Q: The target is a Streptomyces nucleoside deaminase: MWLAIEQARRNPEWPFGAVIVDTRTGEVLGSGVNTGDDSPLLHGEVVAMNDYVRRQGNQGWADTTLYTTGEPCSMCMSAMAWANLRRVVWASSIDDIRRTGVIQIDLTARQVAASARSFYKPVLLLGGVLADHTNHLFREAQRLRESLPDASGVQHG

The starting minibinder is: QKAKDILITLKRALEEIDPDADELFEEYEEAKPDDEETATKELEKVLKQIKKDYGDKLSIYYNLDD

Predicted complex (target, then binder):
């Protein structure tokens, strides 16, 4: 989790950081942070998954664990379902993030996984790891955003 | 394999939260289970204790079925 938090520090206004590790060795195989300024698709998890493919190829997802500072939104969780990325660990819940003022789709990672149950059976969904630390990151991020107007109209997650 | 991989992930996560968490995994580490059935039994023991000690802090969903 600490490495995902390190990624999140690269975007203080949108502190969504992620790392993908080899489950057995703990080796970091991909990493990323929200780069929503470049594209609304580039959530921390998607950036990390793209980095993983660039470094490892489109293979081996089932032997990895993704760590993220925030519970994956339905877009990112669906991407993990397509990849068969079966072990997901997060810190702040969607509800925790919403309480800080961030717009969130009101659909949990577990609910998305249940809707994909015909082809996706995650092995582990673990939330709340260092949530007190990441909740602080999201509260500070909201304070930073409130001091700046958002002229783009693009939502971040 | 699934139970062993879950135990590794849980151990890493709890060590970030609580330096005393290693005690929860001592029986598993001593047993060194070679098969999935034995590893599953150790996982269930660890999960029961985690729910007791950390139940309000952590949300856990796991699935060992094919």
């Amino acid at each position: 989790m600490w490495l995902a938090i390190e990624q999140a520090r690269r975007n203080p206004e949108w502190p969504f950081g992620a790392v993908i590790v080899d489950t057995r060795t703990g080796e970091v195989l991909g990493s990323g942070v929200n780069t929503g300024d470049d594209s609304p698709l580039l959530h921390g998890e998607v950036v990390a998954m793209n980095d993983y493919v660039r470094r490892q190829g489109n293979q081996g997802w089932a032997d990895t664990t993704l760590y993220t500072t925030g519970e994956p939104c339905s877009m990112c969780m669906s991407a993990m379902a397509w990849a068969n990325l079966r072990r997901v660990v997060w810190a702040s819940s969607i509800d925790d993030i919403r309480r800080t003022g961030v717009i969130q789709i009101d659909l949990t990672a577990r609910q998305v996984a249940a809707s994909a149950r015909s082809f996706y059976k995650p092995v582990l969904l673990l939330g709340g790891v260092l949530a007190d630390h990441t909740n602080h990151l999201f509260r500070e991020a909201q304070r930073l955003r409130e001091s700046l107007p958002d002229a783009s109209g693009v939502q971040h997650g | 394999q699934k139970a062993k991989d879950i135990l590794i992930t849980l151990k890493r996560a709890l060590e970030e939260i609580d330096p005393d968490a290693d005690e929860l995994f001592e029986e598993y580490e001593e047993a060194k289970p070679d098969d999935e059935e034995t590893a599953t039994k150790e996982l269930e023991k660890v999960l029961k204790q985690i729910k007791k000690d950390y139940g309000d802090k952590l949300s856990i969903y796991y699935n060992l079925d094919d």

A: All structures and binding changes here are computational predictions, not measurements.

Q: The first step mutates the binder from L to E at position 58 and I to V at position 60. Which binds more tightly, variant or original?

A: The original, by a large predicted margin. Its L58 rests against target G128 and V129, and its I60 against target L126. The variant cannot be placed reliably, so lost hydrophobic packing is only a possible cause.

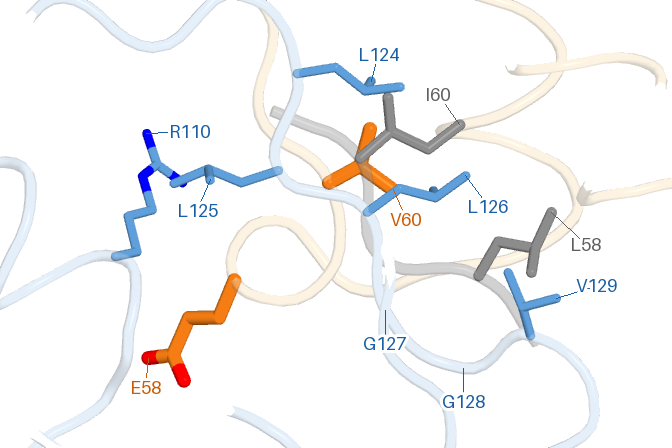
Mutations to E58 and V60 near target L126 and V129, with old side chains gray, new ones orange and target residues blue. In every panel, a dashed line is a polar contact in that particular model; a bond that most other predictions lack is treated as absent in the text.

Q: After A to S at position 13 and D to E at position 65, how well does it bind?

A: About as well, by prediction, so the original stays. Either residue at 13 touches target V129, and neither at 65 holds a steady contact.

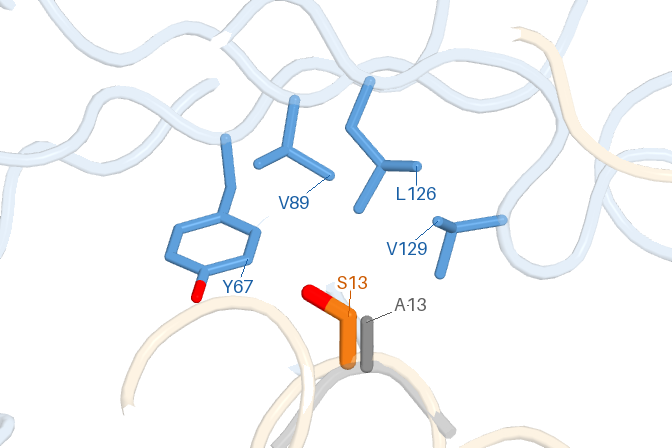
A to S at position 13, near target Y67 and V129.

Q: Is D to S at position 5 with T to V at position 9 better, worse or the same?

A: Better in the model, making this the best design so far. S5 trades packing and salt bridges to target R24 and R87 for a hydrogen bond to R87. V9 keeps target L124 and adds T65. Replacing a hydroxyl with a methyl may suit that patch, but either mutation could be responsible.

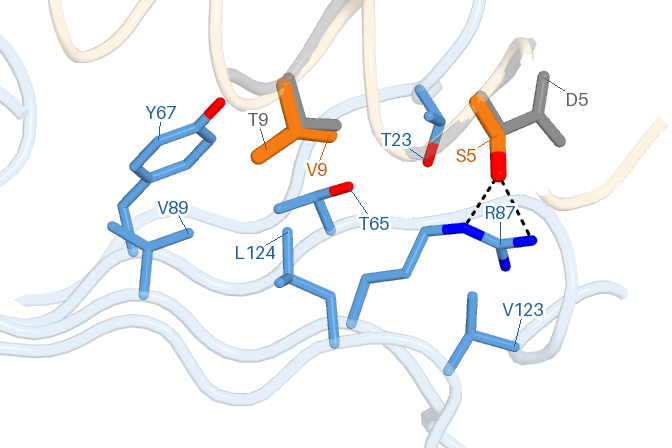
Mutations to S5 and V9, near target T65, R87 and L124.

Q: Do E to V at position 16 and D to Y at position 66 strengthen binding?

A: No, predicted binding weakens, and both are dropped. V16 touches target W2 and L130 but cannot make glutamate's hydrogen bonds to the backbone of target M1 and W2. Position 66 loses only a glancing contact with target K121.

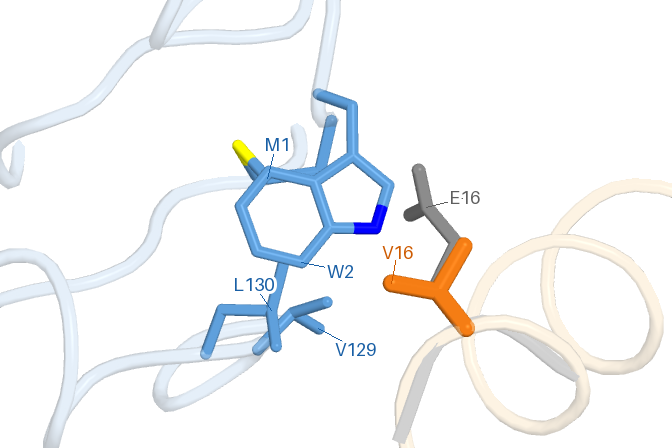
E to V at position 16, near target M1 and W2.

Q: How does A to L at position 13 with I to M at position 17 compare with the best design so far?

A: It is predicted to bind less tightly and is set aside. L13 adds target Y67 and V89, but binder L10 loses target L126, suggesting that the added bulk shifts the helix. M17 touches target V129 and L130, as isoleucine does.

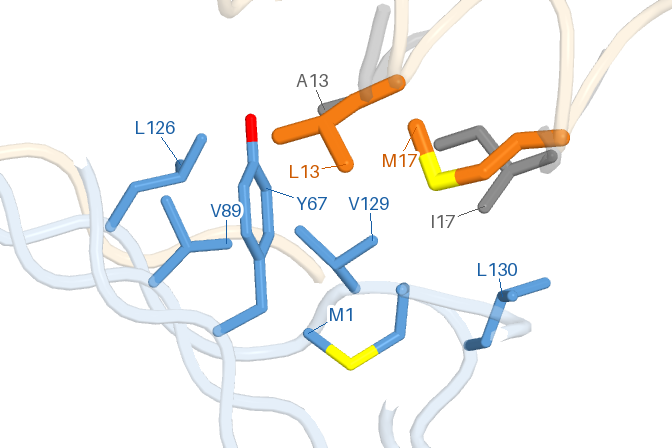
Mutations to L13 and M17, near target Y67, V89 and V129.

Q: How is binding after E to T at position 15 and I to M at position 17?

A: Predicted to improve, so both are kept. Position 15 has no lasting contact either way, M17 retains target V129 and L130, and binder R12 loses a hydrogen bond to the target's R24 backbone. These contacts don't explain the gain, though the result points toward L13 as the previous step's problem.

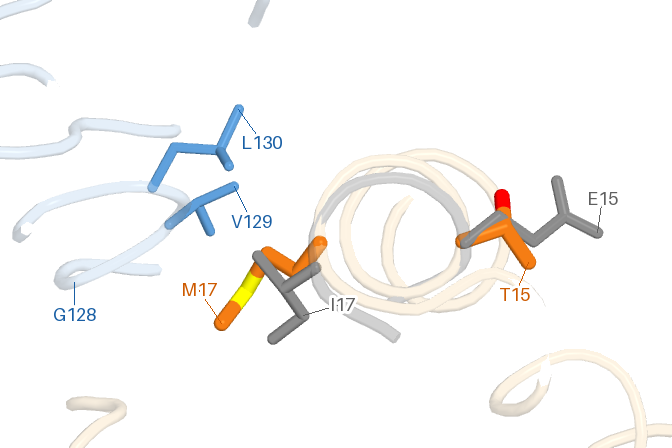
Mutations to T15 and M17, with target V129 and L130.

Q: Is L to F at position 58 with S to N at position 59 better, worse or the same?

A: The same, as modelled, and neither is adopted. F58 still lies against target G128 and V129. Position 59 bonds to target G127 backbone to backbone, which may explain why its side chain can vary.

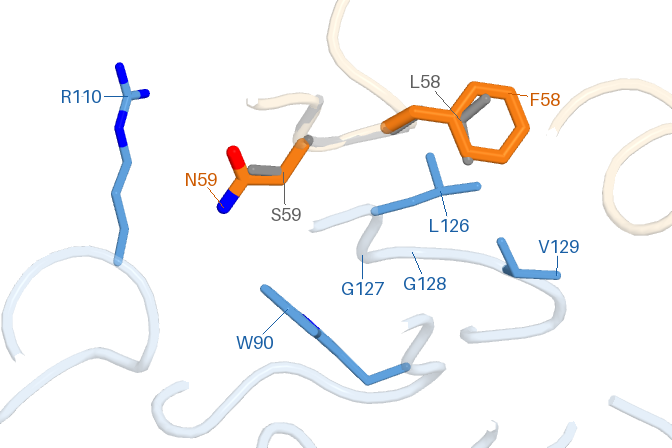
Mutations to F58 and N59, near target G127, G128 and V129.

Q: Do L to A at position 58 and Y to M at position 61 tighten binding?

A: No, computed binding is weaker, so both are discarded. M61 preserves tyrosine's contacts with target R110 and L125. The small A58 loses target G128 and V129, and binder S59 stops packing against target G127, making the shortened side chain the likelier cause.

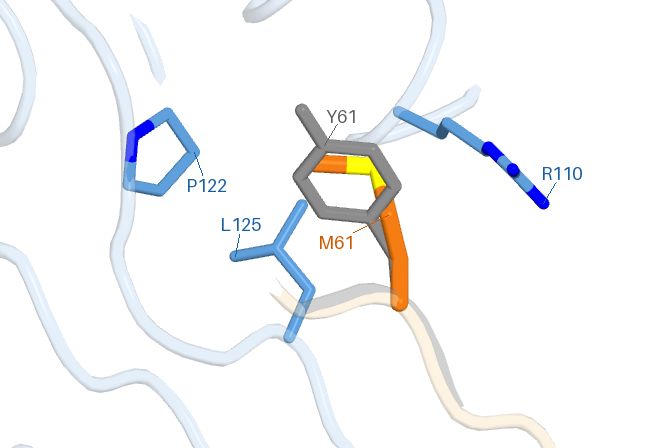
Y to M at position 61, near target R110 and L125.

Q: Take S to Q at position 5 and N to D at position 63. Does this variant or the best design so far bind more tightly?

A: The prediction favors the best design so far. Q5 keeps the hydrogen bond to target R87 and adds packing there and at T23, while D63 retains the backbone bond to target V123. The contacts leave the decline unexplained.

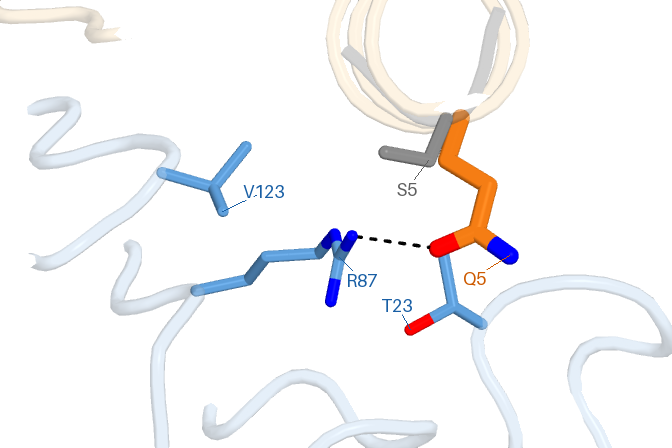
S to Q at position 5, near target T23 and R87.

Q: After Y to F at position 61 and D to E at position 65, how does it fare?

A: About as well in the model, so neither carries forward. F61 holds target R110 and L125, suggesting the hydroxyl is dispensable. Position 65 still grazes target R86, and binder D66 gains a backbone hydrogen bond with target K121.

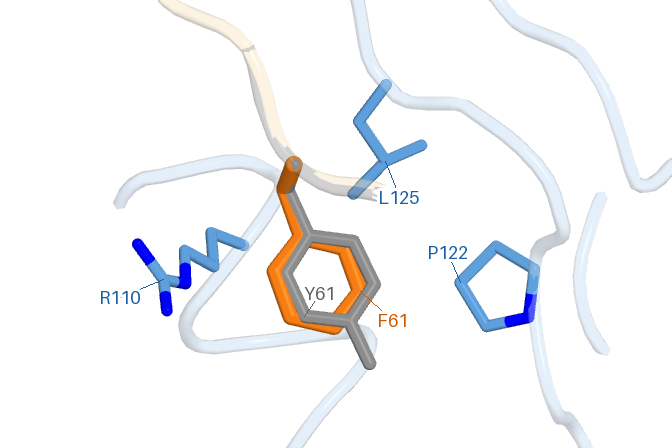
Y to F at position 61, near target R110 and L125.

Q: Is K to L at position 2 with D to N at position 66 better, worse or the same?

A: Predicted to be the same, and neither is kept. L2 retains target V123 and removes a positive charge beside target R86. N66 only brushes the target, and binder D65 gains a backbone hydrogen bond with R86, without evident benefit.

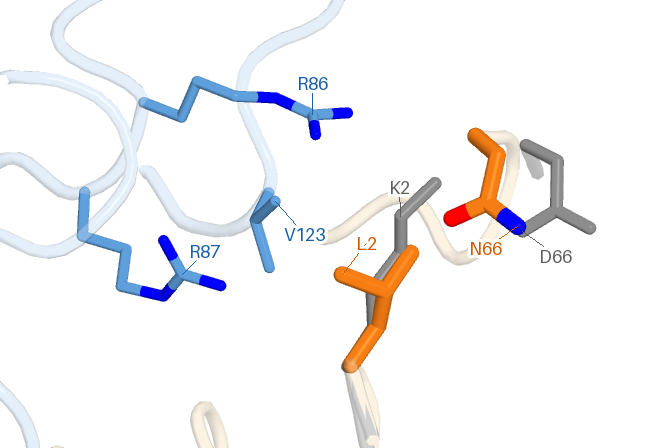
Mutations to L2 and N66, with target R86 and V123.

Q: Do K to Y at position 2 and E to V at position 16 strengthen binding?

A: No, modelled binding is far weaker, and both are rejected. Y2 gains a hydrogen bond to target R86, but V16 again forfeits those to target M1 and W2. That shared loss implicates position 16, though tyrosine may contribute.

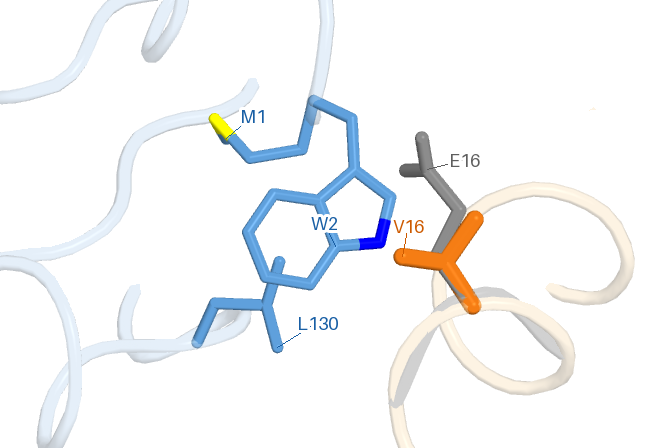
E to V at position 16, near target M1, W2 and L130.

Q: How does V to F at position 9 with E to A at position 16 compare?

A: The best design so far stays far ahead in predicted binding. A16 also loses glutamate's hydrogen bonds. F9 adds target T23 and R87, but binder S5, I6 and R12 lose contacts with target R87, L124 and T23, respectively. The ring may crowd its neighbors.

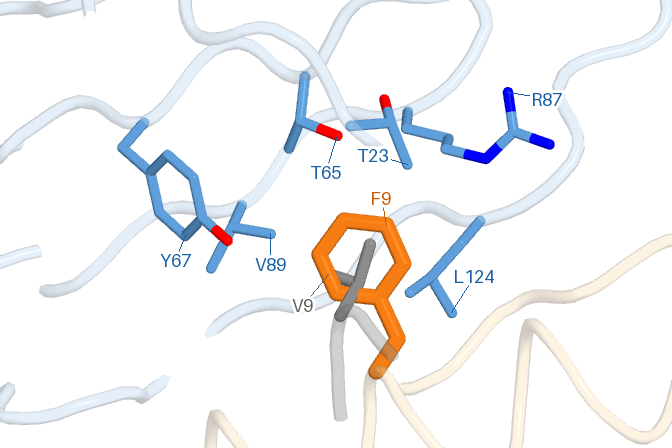
V to F at position 9, near target T23, R87 and L124.

Q: After A to S at position 13 and D to T at position 35, how well does it bind?

A: Better, by prediction, and both carry forward. S13 keeps target V129 and hydrogen-bonds to Y67, while position 35 has no stable contact before or after. That bond is absent in the earlier, neutral serine step, so the intervening mutations may help it form, although T35 could also matter.

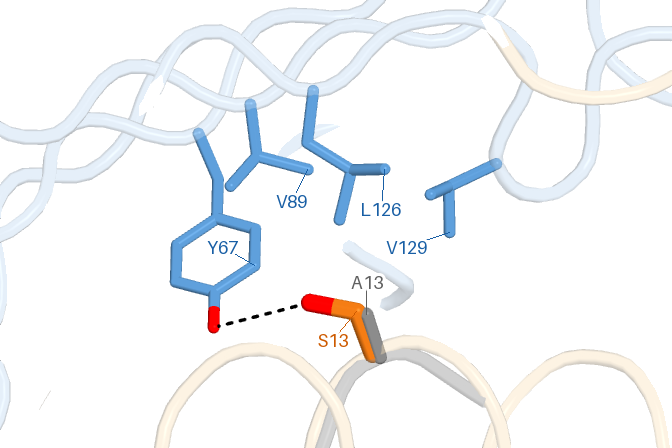
A to S at position 13, near target Y67 and V129.

Q: On this background, is K to L at position 2 with D to N at position 66 better, worse or the same?

A: Again the same in the model, so both are left out. The like charge near target R86 goes, but L2 and N66 merely skim the target.

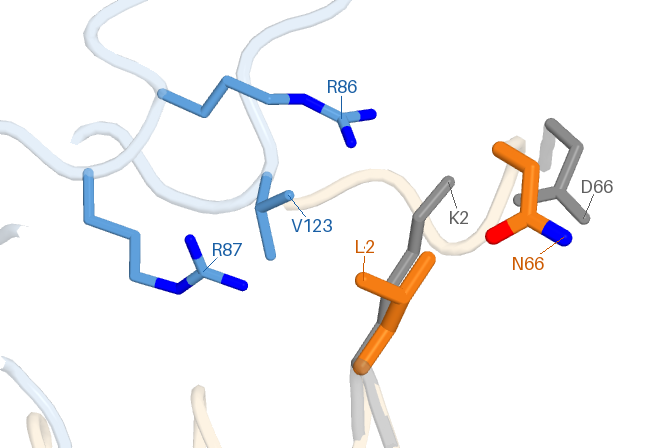
Mutations to L2 and N66, with target R86, R87 and V123.

Q: Do K to E at position 4 and L to I at position 24 make binding stronger?

A: No, predicted binding is comparable, and neither is retained. E4 gains a salt bridge to target R24, perhaps worth little in competition with water. Binder position 24 has no steady contact either way.

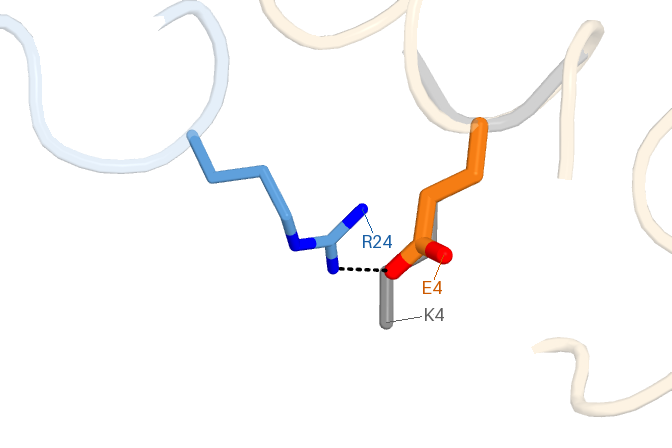
K to E at position 4, near target R24.

Q: Which design is best overall?

A: The one carrying S5, V9, S13, T15, M17 and T35, predicted to bind far better than the start: QKAKSILIVLKRSLTEMDPDADELFEEYEEAKPDTEETATKELEKVLKQIKKDYGDKLSIYYNLDD

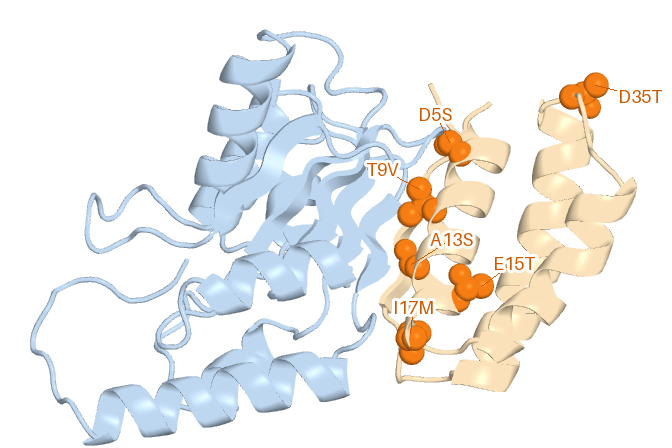
The final complex, with the target pale blue, the binder pale orange and mutated side chains as orange spheres.

Q: What does this target want from a binder?

A: The predictions favor a helix and a strand sharing the interface, though paired mutations leave individual preferences inferred. On the binder's helix, they favor hydrophobic I6, V9, L10 and M17 against target V123, L124, L126, V129 and L130. Small polar S5 and S13 supply hydrogen bonds to target R87 and Y67, and E16 to the backbone of target M1 and W2.

Along the strand, binder positions 59, 61 and 63 pair with the backbone of target G127, L125 and V123, while I60 packs against target L126. Position 58 appears to need a large hydrophobic residue, leucine or phenylalanine, and 61 accepts tyrosine or phenylalanine.

The predictions argue against replacing E16 with a nonpolar residue, adding much bulk at 9 or 13, making 58 small or charged, and combining Q5 with D63. Adjusting charges at 2 and 4 brings no evident gain.